Q: The target is the DUF985 domain-containing protein from Plectus sambesii, with this sequence: MATYLPKNAEALELYKKLQLAAHPECTGWFVEVYRSSLPVLRSEETRTALSSIHFLHDGARPGHWRELKSDELFVWQQGSSLQISIISPDGHLKELVIGNILTDSRAHEYQVAMPANHVFASRVLDSSSYTLTACVVAPAWTMDDFKSCDEAEMLARFPQHAEVIKSYF

The starting nanobody, numbered sequentially along its chain, is: QVQLQESGGGLVQAGGSLRLSCAGSGRILIFHTRAWFRQAPGKEREFVSSIMGRFDTTVYRDSVKGRFTIARDNAANAVYLQMNSLKPEDTAVYYCAAGASQPFLAYWGQGTQVTVSS

This is the structural model for those sequences.
């Protein structure tokens, strides 16, 4: 099996310089930049305040539908614009594009928040390119907070959004 | 690939000190998390300390704070655990680990035994 590496030349350079690794639960590559030791409460549970990563999104593969019990913020930094689709727990779909608003008319924001317990997926708009984001999670990311959502689950939960859901699989 | 090898374990009397080393080979891990875990007989593996990122952020298990110090030497591709004021409760096999984040430590060493006699 071939190692999962960026095929885009600039993305491969970022992969090497930032010492990224394949994300074990998502498409793309990442490395953790910071993890806070400051305690905070989430409901009655003590957690730490936040964590952040470099996240290199793969133009060839959409980000899978996933859910997190913490807030997550994507901050666009470089590359192609990134489309994000977000479905609230009550089934409301929101879509937006982040990128360089001065150079890509499809992008209207530099950052997006995926609130806790929302399901979301992402796509690099230029499939031959990449997107680099900072991703901040508050409280700090843990595996117990994370869930990958397969196509059958997504269609059962949100059948009214079948077309958008399928577009990421 | 990254390969990790612990050293510096041994037998020490309570109150004594040991310094564990973890040598890495393969790709330089200066931006990855480096961590120490331990496992006592009959117990689950538990976190001891980590050092992460470009900011050298350190985290310690509460029971070792003030006694243990994690440090790294990127030129040597090594991480160290200075263990002072050792207690019999610190007796365990100590493992070093590395990965792209603390939740995702992909590489593990074989372990080194630390035994603290009363």
């Amino acid at each position: 099996m071939a190692t999962y590496l960026p095929k885009n030349a600039e993305a491969l350079e970022l992969y090497k310089k930032l010492q990224l690794a394949a994300h074990p639960e998502c498409t793309g590559w990442f490395v953790e930049v910071y993890r806070s030791s400051l305690p905070v409460l989430r409901s009655e549970e003590t957690r730490t305040a936040l964590s952040s990563i470099h996240f290199l999104h793969d133009g060839a593969r959409p980000g899978h539908w996933r859910e997190l019990k913490s807030d997550e913020l994507f901050v666009w930094q470089q590359g192609s614009s990134l489309q994000i689709s977000i479905i609230s727990p009550d089934g409301h779909l929101k879509e937006l594009v982040i990128g360089n608003i001065l150079t890509d008319s499809r992008a209207h924001e530099y950052q997006v928040a995926m609130p806790a317990n929302h399901v979301f997926a992402s796509r690099v708009l230029d499939s031959s390119s990449y997107t680099l984001t900072a991703c901040v999670v508050a409280p700090a990311w843990t595996m117990d907070d994370f869930k990958s959502c397969d196509e059958a689950e997504m269609l059962a939960r949100f059948p009214q959004h079948a077309e958008v859901i399928k577009s990421y699989f | 690939q990254v390969q990790l090898q612990e050293s510096g374990g041994g037998l020490v009397q309570a109150g004594g000190s040991l310094r564990l080393s973890c040598a890495g080979s393969g790709r330089i891990l200066i931006f990855h998390t480096r961590a120490w875990f331990r496992q006592a007989p009959g117990k689950e593996r538990e976190f001891v300390s980590s050092i992460m990122g470009r900011f050298d952020t350190t985290v310690y298990r509460d029971s070792v704070k003030g006694r243990f110090t994690i440090a790294r030497d990127n030129a040597a591709n090594a991480v160290y655990l200075q263990m002072n004021s050792l207690k019999p409760e610190d007796t365990a096999v100590y493992y070093c680990a590395a990965g792209a984040s603390q939740p995702f430590l992909a590489y593990w060493g074989q372990g080194t035994q630390v035994t603290v006699s009363s």

A: All structures and binding effects here are computed rather than measured, and they may be mistaken.

Q: How would you characterise the impact of p.Pro103Glu, in the binder's CDR3, on the bound state?

A: The bound state is predicted to be stabilised. Proline rests against the target's Arg35 and Trp141. Glutamate keeps Trp141, gives up Arg35, reaches Thr142 and hydrogen-bonds to the backbone of Met143, while binder Met52 picks up target Glu32. The new bond, which proline's side chain cannot make, probably helps. This variant becomes the incumbent, the design that further swaps are built on and compared with.

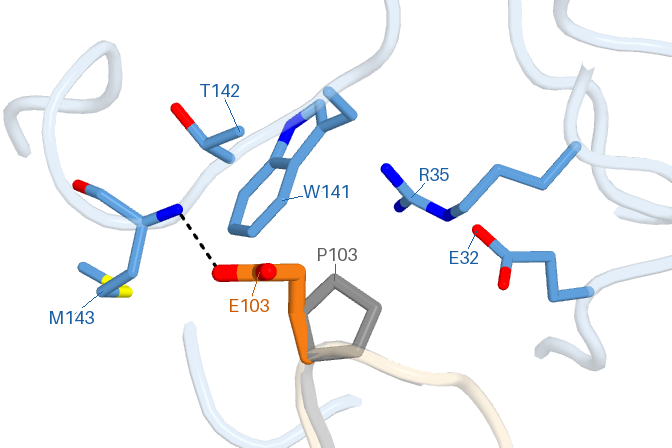
The p.Pro103Glu swap near target Trp141, Thr142 and Met143, with the old side chain gray, the new one orange and target residues blue. The close-ups each come from a single predicted structure, whose polar contacts are dashed; only those that persist from model to model count as bonds in the text.

Q: Gain, loss or no change from p.Thr57Ile in CDR2?

A: Essentially no predicted change. Either side chain lies against target Tyr34, and binder Val59 gains contact with target Arg35. A more hydrophobic residue seems to add little here, so the incumbent stays.

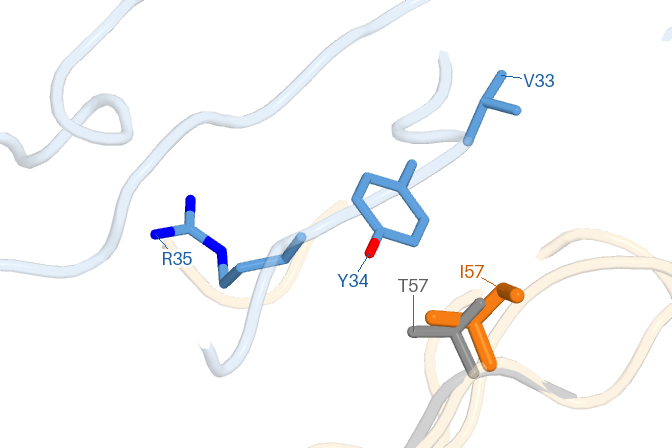
The p.Thr57Ile swap with target Val33, Tyr34 and Arg35.

Q: Does p.Leu29His in CDR1, together with p.Glu103Trp, bring about stronger binding than the incumbent's?

A: No, predicted binding weakens sharply. Histidine only grazes target Gln19, which leucine leans on. Tryptophan touches target Trp141, Thr142 and Met143 but lacks glutamate's hydrogen bond. Binder His32 gains contact with Gln19, yet the Phe31 backbone loses its bond to that residue, and binder Met52 and Thr57 leave target Tyr34. Either swap could be responsible, and both are dropped.

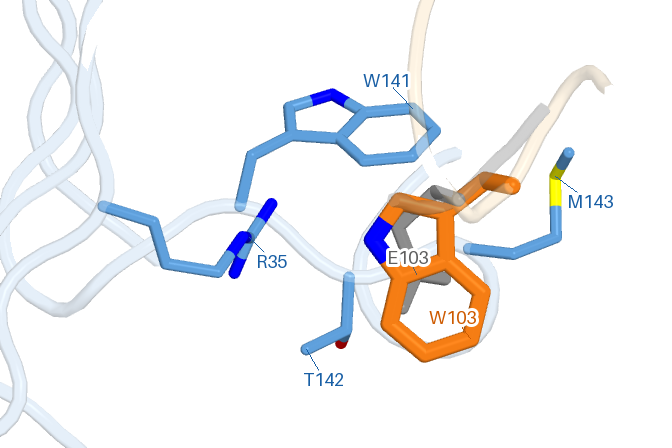
The p.Glu103Trp swap beside target Trp141, Thr142 and Met143.

Q: Is the variant with p.Ile30Gly in CDR1 and p.Arg54Met in CDR2 worse at binding than the incumbent?

A: Yes, far worse in the model. Residue 30 only brushes target Gln19 before and after, and methionine loses arginine's faint contact with target Lys17. The binder's Phe31 backbone also loses its bond to Gln19. Flexible glycine may loosen CDR1, although the pairing leaves the cause open.

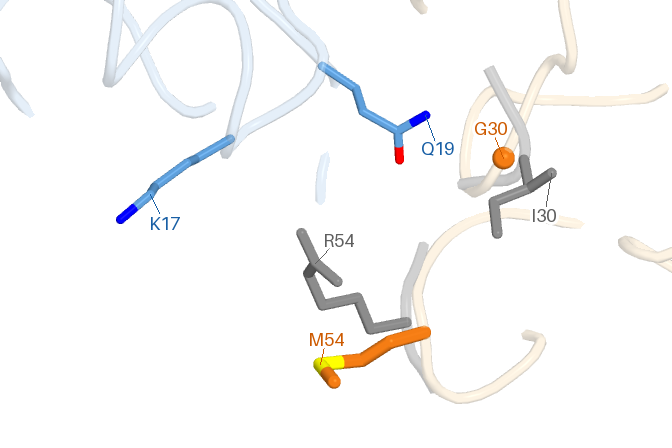
The p.Ile30Gly and p.Arg54Met swaps with target Lys17 and Gln19.

Q: Do p.Ser101Trp and p.Gln102Arg, both in CDR3, make the binder–target association less stable?

A: Yes, the computed association is much less stable, and no reliable bound arrangement emerges. In the incumbent, Ser101 sits against target Phe30 and Glu32, while Gln102 bonds to Glu32 through its backbone and touches target Arg35. Tryptophan may be too bulky, or arginine may be repelled by Arg35, but neither idea can be checked without a dependable structure.

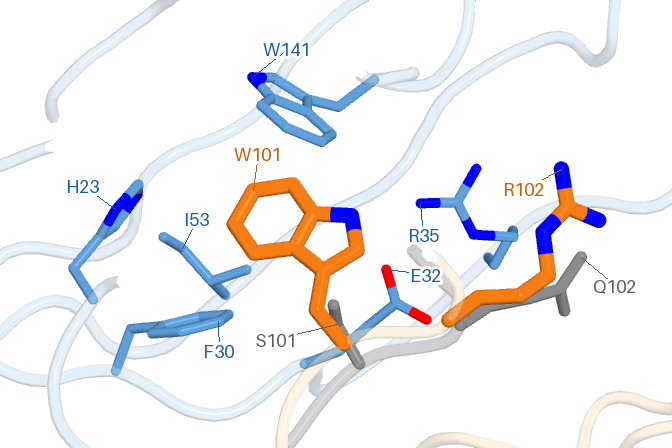
The p.Ser101Trp and p.Gln102Arg swaps with target Phe30, Glu32 and Arg35.

Q: What does p.Phe104Glu, in CDR3, do to the bound state?

A: It is predicted to destabilise it severely. Phenylalanine nestles among the target's His23, Pro24, Glu25, Phe30, Trp141 and Met143. Glutamate retains only Pro24 and Phe30, and binder Met52 loses target Glu32. This largely nonpolar pocket probably needs a broad hydrophobic ring, so Phe104 stays.

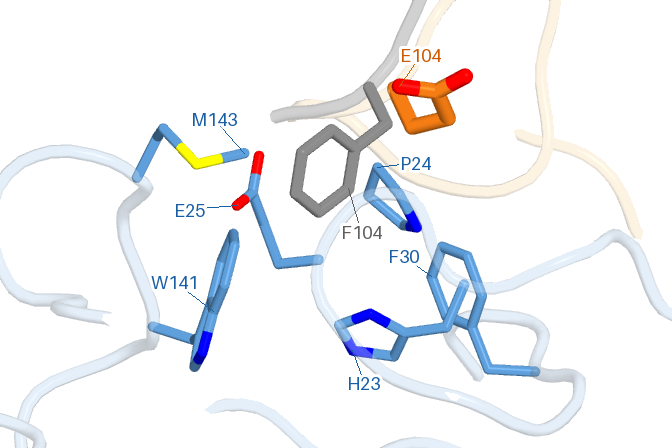
The p.Phe104Glu swap among target His23, Pro24, Glu25, Phe30, Trp141 and Met143.

Q: Gain, loss or no change from p.Gly53Ile in CDR2?

A: A predicted loss. Neither residue holds a lasting contact with the target. Binder Arg54 gains a hydrogen bond to the backbone of target Leu18, and binder Phe55 meets target Val33, so the contacts do not explain the result. The loop may need a backbone shape that glycine adopts more easily, and Gly53 is retained.

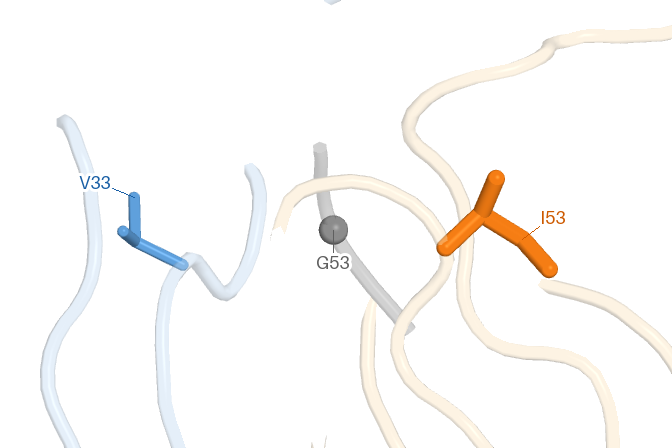
The p.Gly53Ile swap near target Val33.

Q: Does combining p.His32Arg in CDR1 with p.Glu103Gly give stronger binding than the incumbent's?

A: No, binding is expected to weaken greatly, and the modelled placement is too uncertain to read. The swaps remove two side chains that hydrogen-bond to the target's backbone, His32 at Gln19 and Glu103 at Met143. Losing both anchors is a plausible cause, though their shares are unknown.

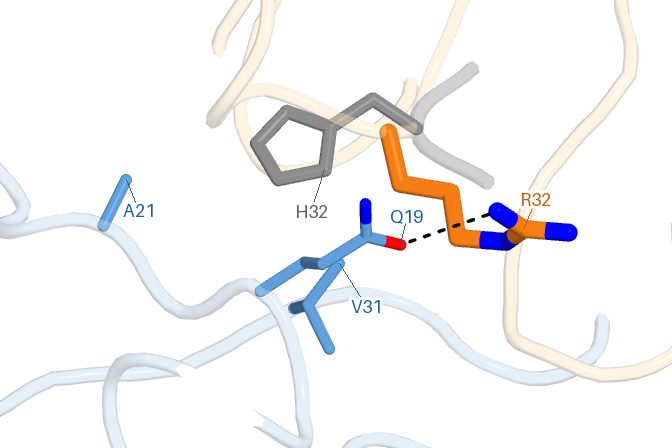
The p.His32Arg swap with target Gln19, Ala21 and Val31.

Q: Is the variant with p.Phe31Arg and p.His32Trp, both in CDR1, a worse binder than the incumbent?

A: No, it is predicted to be better. Arg31 preserves phenylalanine's contact and backbone bond with target Gln19, adds contact with Leu18 and hydrogen-bonds to the backbone of Lys17. Trp32 keeps histidine's bond to the Gln19 backbone and extends to target Ala21. Both side chains can donate hydrogen bonds to exposed carbonyls, which may explain the gain, though neither can be credited alone. Both enter the incumbent.

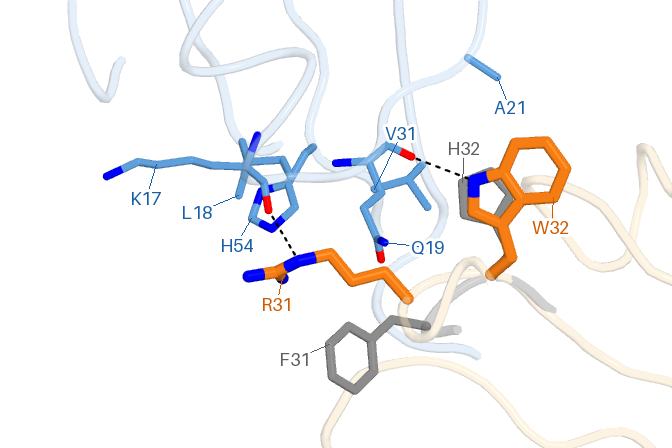
The p.Phe31Arg and p.His32Trp swaps along target Lys17, Leu18, Gln19 and Ala21.

Q: Do p.Met52Ile in CDR2 and p.Ala100Tyr in CDR3 make the association less stable?

A: Yes, much less stable by prediction. Isoleucine keeps methionine's contacts with target Glu32 and Arg35 but loses Tyr34. Tyrosine keeps alanine's contact with target Phe30 and its backbone-to-backbone bond with Glu32, and adds Ala21. These modest shifts do not account for so large a drop, though a big ring might crowd the close backbone pairing. The pair is set aside.

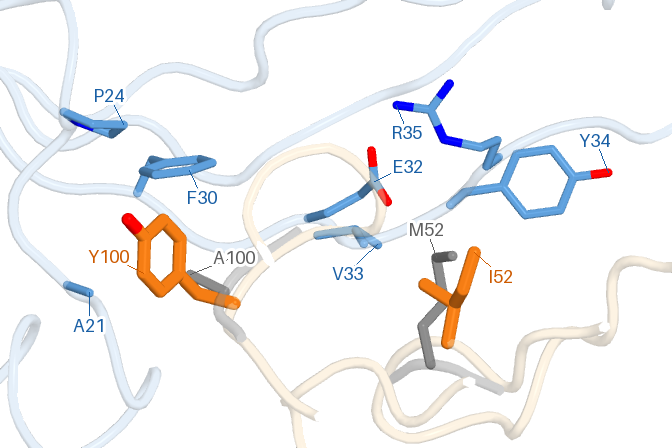
The p.Ala100Tyr and p.Met52Ile swaps with target Ala21, Phe30, Glu32, Tyr34 and Arg35.

Q: How would you characterise the impact of p.Leu105Met, in CDR3, on the bound state?

A: The modelled bound state is practically unaltered. Neither side chain makes persistent contact with the target, which probably explains why this mild exchange matters so little. Leu105 stays.

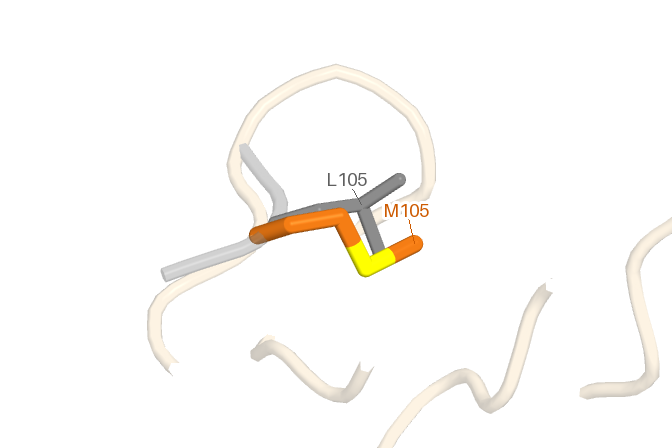
The p.Leu105Met swap, with no target residue close enough to be drawn.

Q: Gain, loss or no change from p.Leu29Pro combined with p.Met52Ile?

A: A predicted gain, and both swaps join the incumbent. Proline touches target Gln19 as leucine does, while isoleucine again keeps target Glu32 and Arg35 and loses Tyr34. The contacts offer no clear reason; proline may stiffen CDR1 in a useful shape, but its effect is not isolated. Since Ile52 is tolerated here, p.Ala100Tyr becomes the likelier cause of the earlier drop.

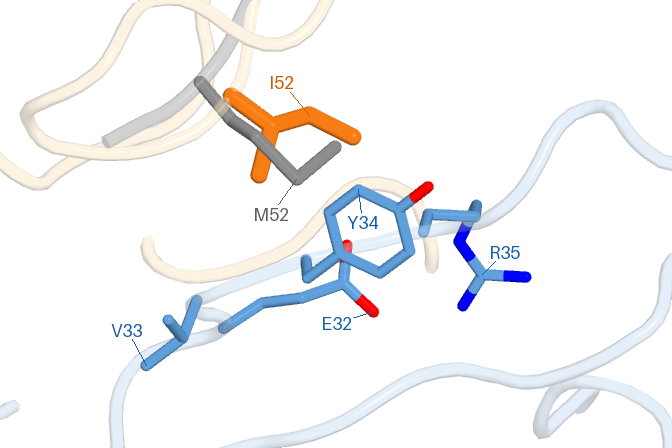
The p.Met52Ile swap beside target Glu32, Tyr34 and Arg35.

Q: Do p.Ile52Arg and p.Thr57Met bring about stronger binding than the incumbent's?

A: No, predicted binding weakens. Arginine forms a salt bridge with target Glu32 and touches Val33, but it trades isoleucine's contact with target Arg35 for a positive charge close to it. That repulsion may outweigh the bridge. Methionine lies against target Tyr34 as threonine does, though it could share the blame. Neither swap is kept.

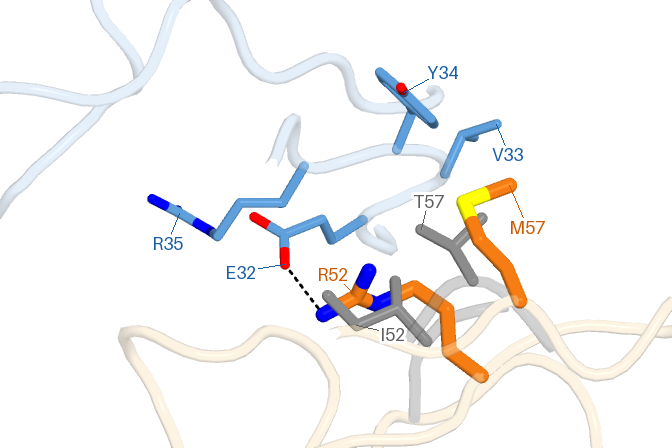
The p.Ile52Arg and p.Thr57Met swaps with target Glu32, Val33, Tyr34 and Arg35.

Q: Is the variant with p.Ile52Ala and p.Phe104Asn worse at binding than the incumbent?

A: Yes, it is expected to be far worse. Alanine loses isoleucine's hold on target Glu32 and Arg35. Asparagine, like glutamate before it, reaches only Pro24 and Phe30 in the target's pocket. Both swaps remove contact, but the echo of p.Phe104Glu suggests that losing the ring is costly even without introducing a charge.

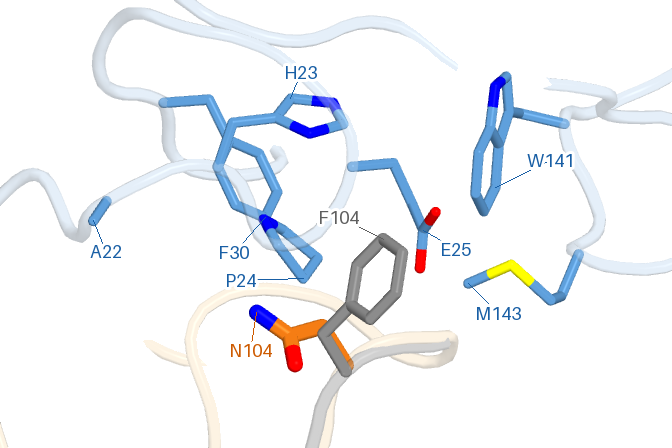
The p.Phe104Asn swap among target His23, Pro24, Phe30, Trp141 and Met143.

Q: Do p.Thr57Asn and p.Ser101Gly make the association less stable?

A: No, computed stability is about the same. Asparagine keeps the contact with target Tyr34 and adds a hydrogen bond to the Arg35 backbone, while glycine only skims target Phe30 and Glu32, where serine sits closely. The effects may cancel, or both may be small. The incumbent stands.

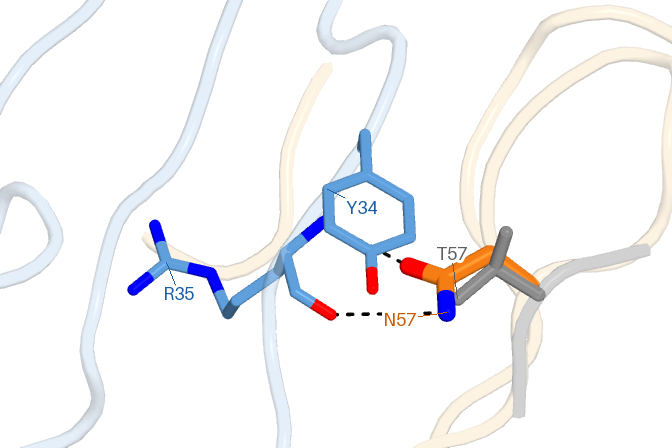
The p.Thr57Asn swap with target Tyr34 and Arg35.

Q: Which design comes out best overall?

A: The one carrying p.Leu29Pro, p.Phe31Arg, p.His32Trp, p.Met52Ile and p.Pro103Glu. It is predicted to bind far better than the starting nanobody, with a confidently modelled interface.

Its sequence is: QVQLQESGGGLVQAGGSLRLSCAGSGRIPIRWTRAWFRQAPGKEREFVSSIIGRFDTTVYRDSVKGRFTIARDNAANAVYLQMNSLKPEDTAVYYCAAGASQEFLAYWGQGTQVTVSS

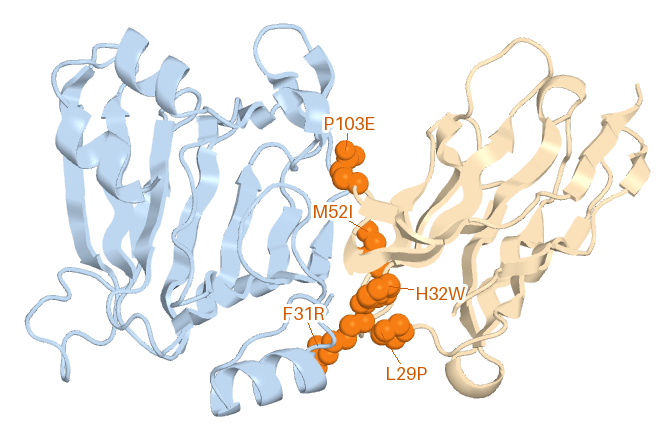
The whole final complex, with the target pale blue, the binder pale orange and side chains that differ from the start as orange spheres.

Q: What does this target want from a binder?

A: In CDR3, the predictions favour aromatic Phe104 in the pocket around target Phe30 and Trp141, and a hydrogen-bonding glutamate at 103 to reach the Met143 backbone. Small residues at binder positions 100 and 101 appear to suit the close approach to target Glu32, which the backbones of Ala100 and Gln102 bond to.

In CDR1, they favour Arg31 and Trp32 together, donating hydrogen bonds to the target's backbone at Lys17 and Gln19, supported by Pro29 and Ile30. In CDR2, they favour a medium-sized hydrophobic residue at 52, against target Glu32 and Arg35, and glycine at 53. Binder positions 57 and 105 seem more forgiving.

The predictions argue most clearly against a smaller polar residue at 104 and against isoleucine at 53. Paired swaps also cast suspicion on bulk at 100 or 101, glycine at 30, losing the hydrogen bond at 103, and positive charge near target Arg35.